# A nanobody on the helical face of HigB

The nanobody in this series covered a mostly helical surface of HigB, the toxin of a toxin-antitoxin system from Pseudomonadota. That surface mixed charged side chains, exposed backbone and hydrophobic residues, with loops along its edges.

Target sequence: MILNFKNKDLRDFFQTGKSSKIAPDLQKRIMGRLDVLDQINNLAELKSVPGFKFHSLNGFDPTRYTIHVNGPWCITFEFSEGDVAQVDLEQYH

Starting nanobody: QVQLVESGGGLVQAGGSLRLSCAASGFTFSIYMTAWYRQAPGKQRELVAAILADGLTFYADFVKGRFTISRGNAKNTVYLQMNSLSVEDTAVYYCATVGLDSSGTRVSYWGQGTQVTVSS

In silico complex, binder last:
Amino acid sequence: MILNFKNKDLRDFFQTGKSSKIAPDLQKRIMGRLDVLDQINNLAELKSVPGFKFHSLNGFDPTRYTIHVNGPWCITFEFSEGDVAQVDLEQYH
Amino acid sequence: QVQLVESGGGLVQAGGSLRLSCAASGFTFSIYMTAWYRQAPGKQRELVAAILADGLTFYADFVKGRFTISRGNAKNTVYLQMNSLSVEDTAVYYCATVGLDSSGTRVSYWGQGTQVTVSS
């Protein structure tokens, strides 16, 4: 279950389905990925989805993870015992 | 009105197969995440498989390649093909659709469930 968001605009989008800050062509992909994150019990479940390119990020304590959205865009988060926290939408190059 | 109706459950011997169906009325599956859940007596309900609005599929780790979720585009039906069943798969299986509706309300629609019983 998603407990909280680092990104306020992403939280508002998850709760309402509306955003002026998130590009319209990304919104469906982002919402689908948030729905998956809200439902997972363990991280291994994300490895089964090849398009997610699931992996951990170096240099964070607690560990942060990432799943791919499209182009340079990724959703990042922390995970503990079935719960997802500090969810963010980030751009990588 | 939205309704989800599961079917295809029953009694099967270990190693056998079943195909579950979830028929929807009042909406289309292509705009929501649709998932199969299961609940055994005395256990918490757990996610089995999901299909996202964009067609990507997702499986719980315990599935281990035995089950396949799919969606019929022209028919509002989602399927769960279950192979190599074992007694640990005995549960009530629920179809659920979750997401935001056209009014922006977060909704969750659930079927009544279909019993799967695997005998040794």

All structures here were computed, and every statement about binding is a prediction drawn from a modelled interface, not a measurement. Residues are numbered sequentially along each chain, not by an antibody scheme.

In the starting model, the nanobody's CDR1 loop lay against target D35 and V36, and its framework touched target Q39. CDR2 stretched from target R33 to F52, while CDR3 met target F14, T16, G17 and D35. Each mutant was made from the best design so far, the incumbent, and compared with it.

## CDR3 and the target segment around F14

The L100F mutant was expected to bind the target more tightly than the incumbent. In CDR3, leucine had rested against target T16 and G17. Phenylalanine kept those contacts and also reached target Q15 and M31, so its broader ring probably covered more of this surface. The edit was carried forward.

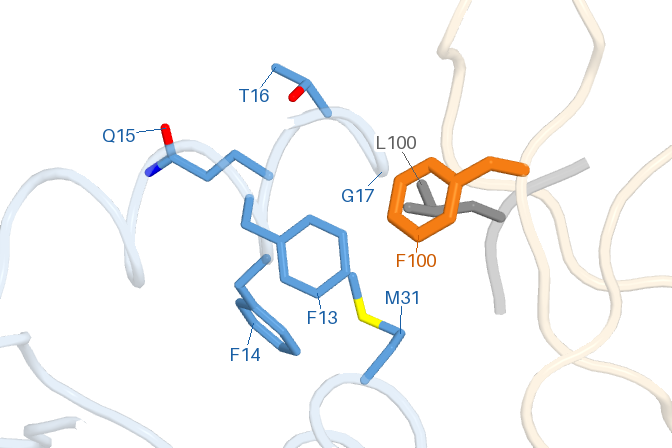
L100F beside target Q15, T16, G17 and M31, with the old side chain in gray, the new one in orange and target residues in blue. In every panel, a dashed line is a polar contact in that particular model; the text counts only contacts that most of the models share.

R106E, also in CDR3, was predicted to strongly disfavor binding. Arginine had lain against target F14, hydrogen-bonded to its backbone and formed a salt bridge with target D35. With glutamate, no reliable binding arrangement emerged. Reversing the charge likely replaced attraction to that aspartate with repulsion, and the incumbent kept R106.

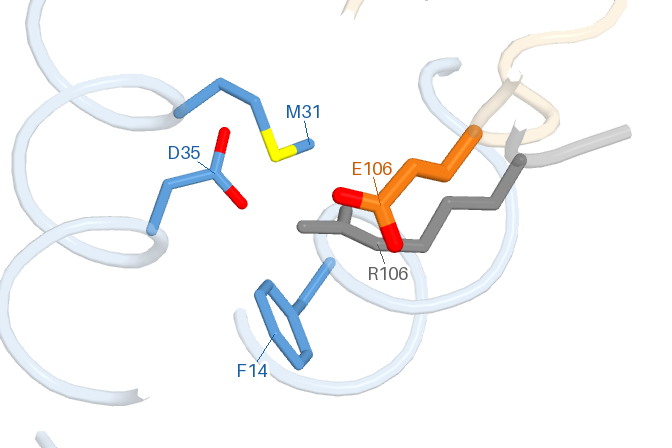
R106E with target F14, M31 and D35.

## The CDR2 surface and its neighboring loops

The D54W mutant's predicted binding fell far below the incumbent's. This CDR2 aspartate had touched target R29 and made salt bridges with target R29 and R33. The tryptophan mutant could not be placed with confidence. A bulky neutral ring cannot pair with arginine as a carboxylate does, which may explain the loss. Binder D54 stayed.

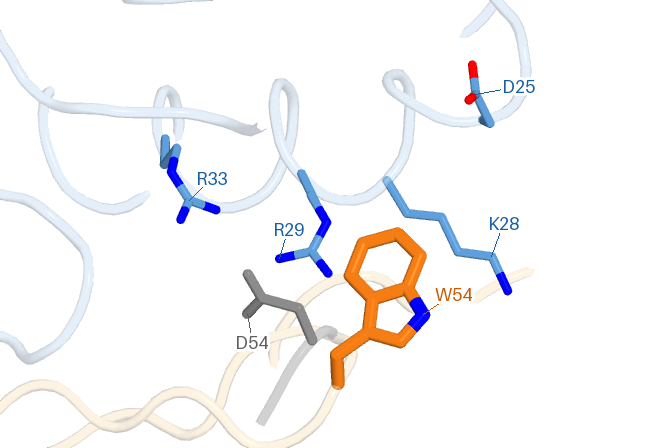
D54W with target K28, R29 and R33.

The L56T mutant was expected to bind about as well as the incumbent. Leucine in CDR2 had leaned on target F52, whereas threonine only grazed target V49, P50 and F52. Giving up that packing seemed to cost little, a reminder that a visible contact need not be an important one. The edit was not kept.

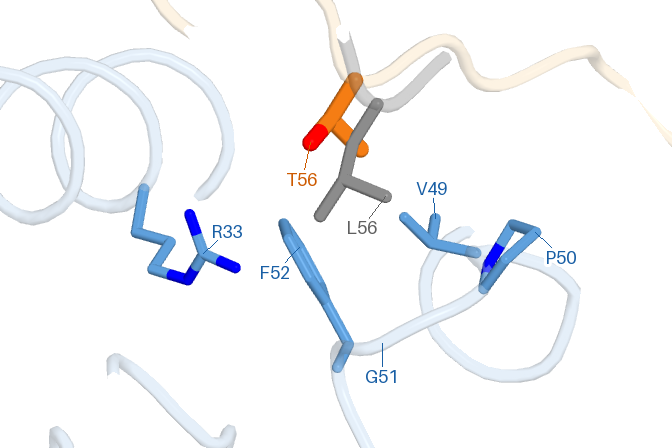
L56T near target V49, P50 and F52.

R106M in CDR3 weighed heavily against binding in the model. Arginine had linked the backbone of target F14 with the carboxylate of target D35, and methionine gave no dependable complex. Methionine is long and flexible but uncharged, and its side chain donates no hydrogen bonds, so length alone appeared insufficient. The incumbent stood.

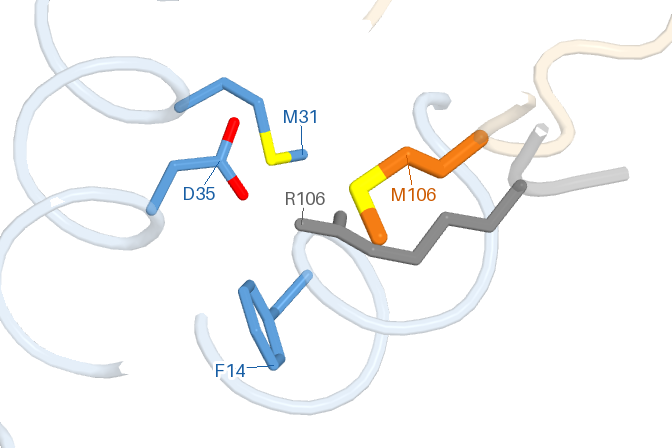
R106M beside target F14, M31 and D35.

The F58D mutant was computed to underperform the incumbent by a wide margin. The CDR2 phenylalanine had sat against target V36 and V49, but with aspartate the nanobody's placement became uncertain. Burying a carboxylate against valines strips away its water without supplying a polar partner, a plausible cause of the drop. Binder F58 was retained.

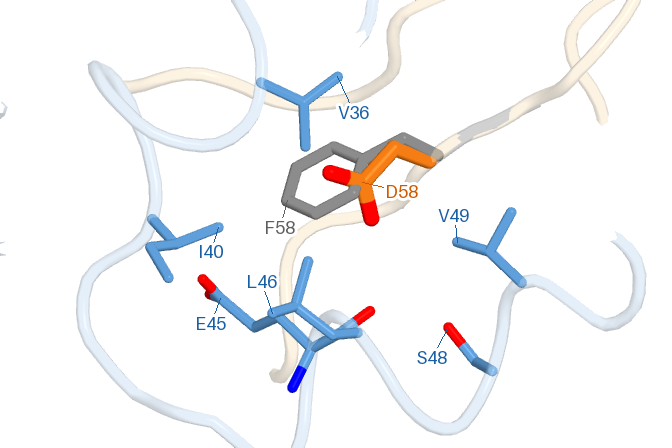
F58D among target V36, I40, E45 and V49.

## Around the target helix from K28 to D35

The Y32K mutant was expected to bind far less tightly than the incumbent. Tyrosine in CDR1 had packed against target K28 and M31, and the lysine mutant had no trustworthy bound structure. An added positive charge may have been unwelcome beside target K28, on a helix that also carried R29 and R33. The edit was dropped.

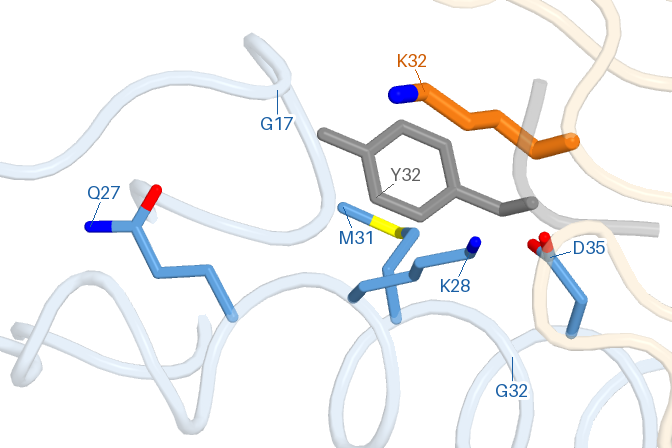
Y32K with target Q27, K28, M31 and D35.

D54Y in CDR2 was predicted to be highly unfavorable for binding. Aspartate had paired with target R29 and R33, while tyrosine left the docking unresolved. Its hydroxyl can form hydrogen bonds but offers no negative charge. As with tryptophan, lost charge and added bulk came together, so either could have been responsible. The incumbent was unchanged.

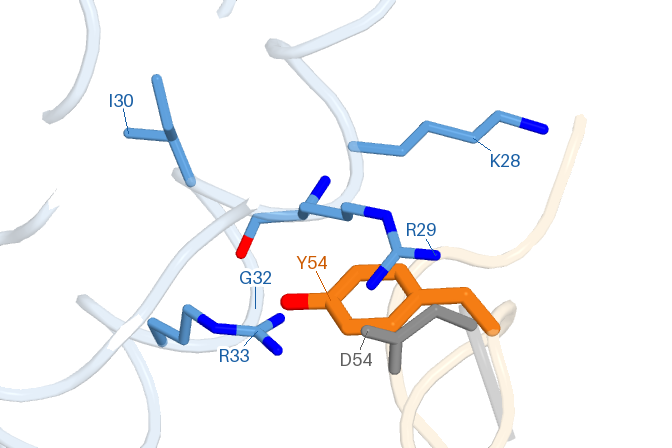
D54Y near target K28, R29 and R33.

The R106A mutant's modelled binding trailed the incumbent's badly. Alanine removed most of the side chain that had engaged target F14 and D35, and no convincing complex resulted. Because alanine adds neither bulk nor an opposing charge, this suggested that losing arginine's interactions was damaging in itself. Arginine remained.

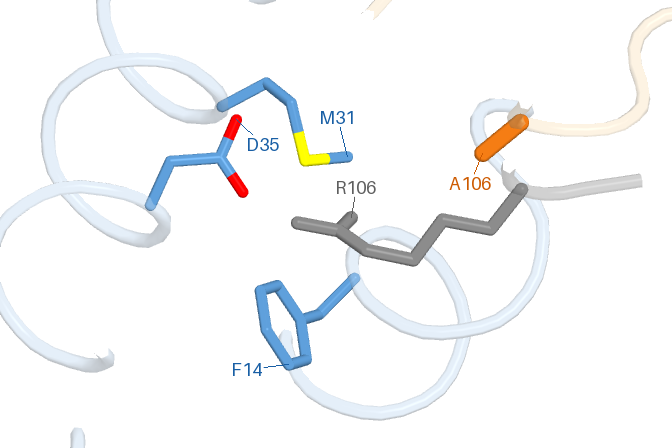
R106A with target F14, M31 and D35.

The Y32G mutant was expected to bind more tightly than the incumbent. Glycine gave up tyrosine's packing against target K28 and M31 and only brushed target D35, but contacts shifted elsewhere. Binder M33 gained a backbone hydrogen bond to target D35 and packing against target Q39, and the backbones of binder R106 and target Q15 became hydrogen-bonded. Meanwhile, binder D54 lost its salt bridge to target R29, and binder F100 moved off target M31.

Removing the side chain may have let the loops settle differently against the target, which a long, charged lysine would not have allowed. The edit joined L100F in the incumbent.

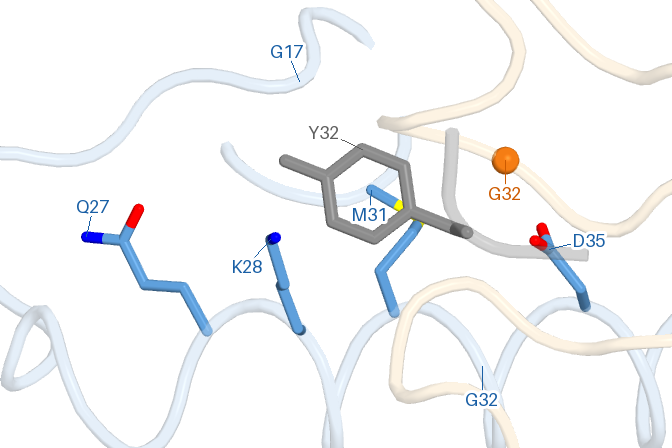
Y32G beside target Q27, K28, M31 and D35.

R106D in CDR3 was computed to sharply disfavor binding. In this incumbent, arginine had touched target F14 and Q15, shared a backbone hydrogen bond with the latter, and formed salt bridges with target D35 and D38. The aspartate mutant could not be positioned reliably. Like glutamate, it presumably presented a negative charge to an acidic patch, and it was set aside.

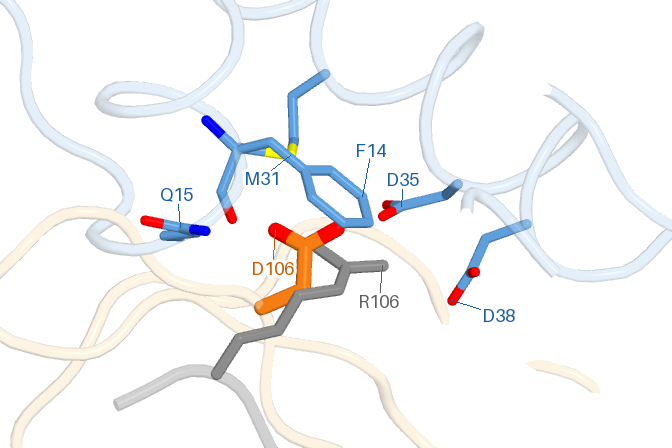
R106D with target F14, Q15, D35 and D38.

## The rim and center of the interface

The T57L mutant was predicted to outperform the incumbent in binding. The CDR2 threonine had only skimmed target P50, and leucine made no persistent contact with the target. Nearby, binder A53 gained packing against target M31. An indirect effect on loop shape was possible, though the contacts did not clearly explain the gain. The edit was carried forward.

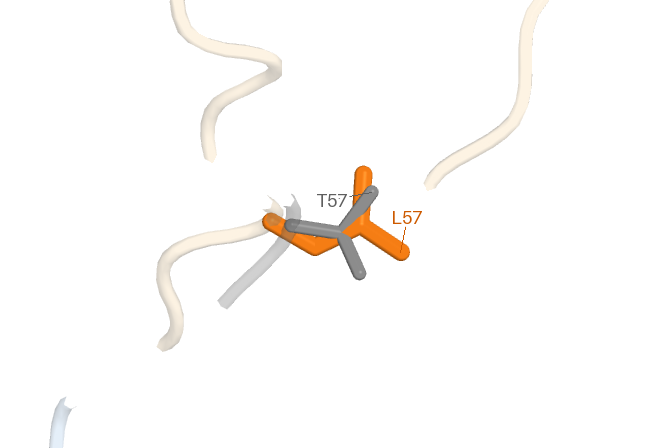
T57L, with no target residue close enough to be drawn.

The F100R mutant was expected to bind less tightly than the incumbent. Phenylalanine had covered target Q15, T16 and G17. Arginine still touched target T16 and hydrogen-bonded to the backbone of target F14 and Q15, but binder R106 lost its packing and backbone hydrogen bond with target Q15. The CDR3 arginines may have competed for the same stretch of target, offsetting the new bonds. The edit was not adopted.

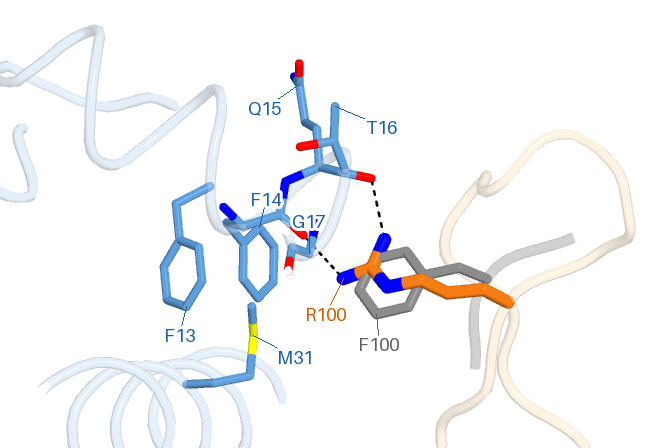
F100R along target F14, Q15, T16 and G17.

M33Y in CDR1 disfavored binding in the prediction. Methionine had lain across target D35 and Q39, with a backbone hydrogen bond to the aspartate. Tyrosine kept only the packing against target D35. Its rigid ring probably followed the helix less readily than a flexible chain, so binder M33 stayed.

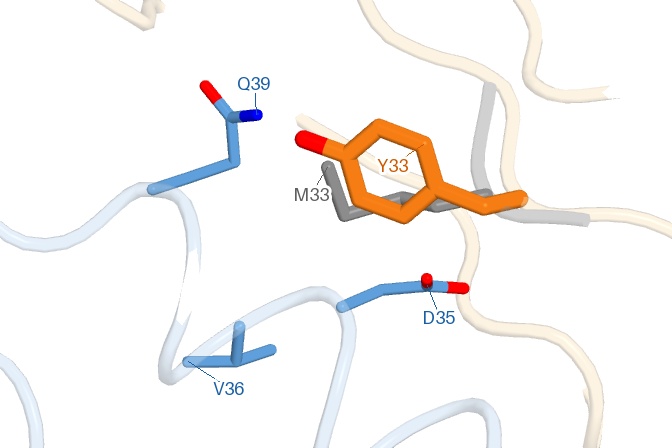
M33Y against target D35, V36 and Q39.

## CDR3 and CDR1 near target G17

The F100S mutant's computed binding surpassed the incumbent's. Serine had no lasting target contact in place of the ring's packing against target Q15, T16 and G17. However, binder I31 now reached target G17, Q27 and K28. Binder A53 lost its contact with target M31, and binder R106 its packing against target F14.

Phenylalanine had improved on leucine in an earlier background, but here a small residue may have made room for CDR1, as arginine could not. Serine replaced phenylalanine in the incumbent.

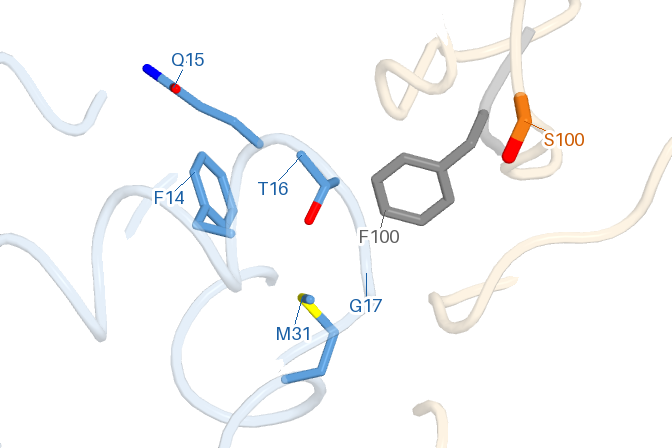
F100S near target Q15, T16, G17 and M31.

The G104K mutant was expected to bind more weakly than the incumbent. Glycine and lysine alike made only glancing contact with target Q15 and T16 from this CDR3 position. Elsewhere, binder A53 regained target M31, but binder I31 lost its packing against target G17 and K28. Replacing a flexible glycine may have altered the loop and, through it, the seating of CDR1. Glycine was kept.

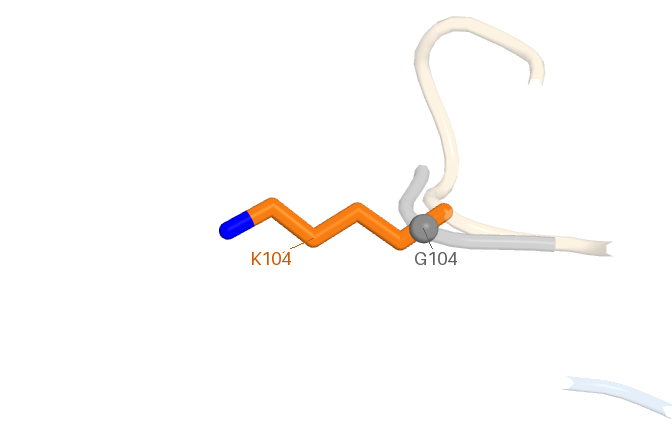
G104K, with no target residue near enough to appear.

G32Q in the binder's CDR1 was predicted to work against binding. Glycine had lightly touched target M31 and D35, and glutamine found no stable partner on the target. The adjacent binder I31 exchanged its contacts with target G17, Q27 and K28 for target F13, while binder R106 regained packing against target F14. Restoring a side chain seemed to displace the neighboring isoleucine, and the edit was left out.

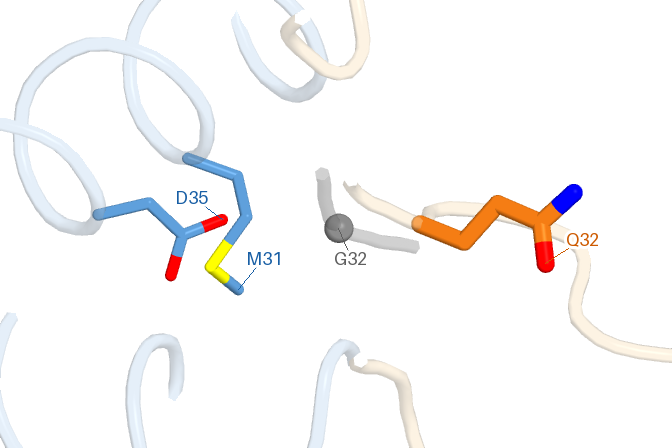
G32Q with target M31 and D35.

## The whole interface

The best design carried Y32G, T57L and L100S, the last reached by way of phenylalanine. It was predicted to bind far better than the starting nanobody, and its interface was modelled with confidence.

Final nanobody: QVQLVESGGGLVQAGGSLRLSCAASGFTFSIGMTAWYRQAPGKQRELVAAILADGLLFYADFVKGRFTISRGNAKNTVYLQMNSLSVEDTAVYYCATVGSDSSGTRVSYWGQGTQVTVSS

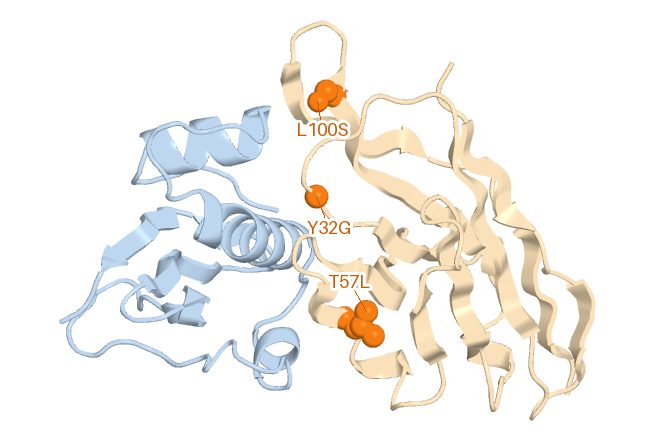
The final complex, with the target in pale blue, the binder in pale orange and the side chains that differ from the start as orange spheres.

The predictions favored a binder that matched each patch of HigB in chemistry. Binder R106 supplied a positive charge for target D35 and a hydrogen bond to the backbone of target F14. Binder D54 offered a small acidic side chain to target R33, and binder F58 laid a hydrophobic ring on target V36 and V49. Flexible binder M33 suited the helix at target D35 and Q39. Binder I31, Y37 and L52 also made contacts but were never varied.

Around these positions, the models preferred glycine at binder 32 and 104, serine at 100 and leucine at 57, apparently through their effects on other residues, while binder 56 accepted leucine or threonine. They argued against acidic or nonpolar replacements at binder 106, bulky aromatics at 54, tyrosine at 33, a negative charge at 58, and long basic side chains at 32, 100 or 104.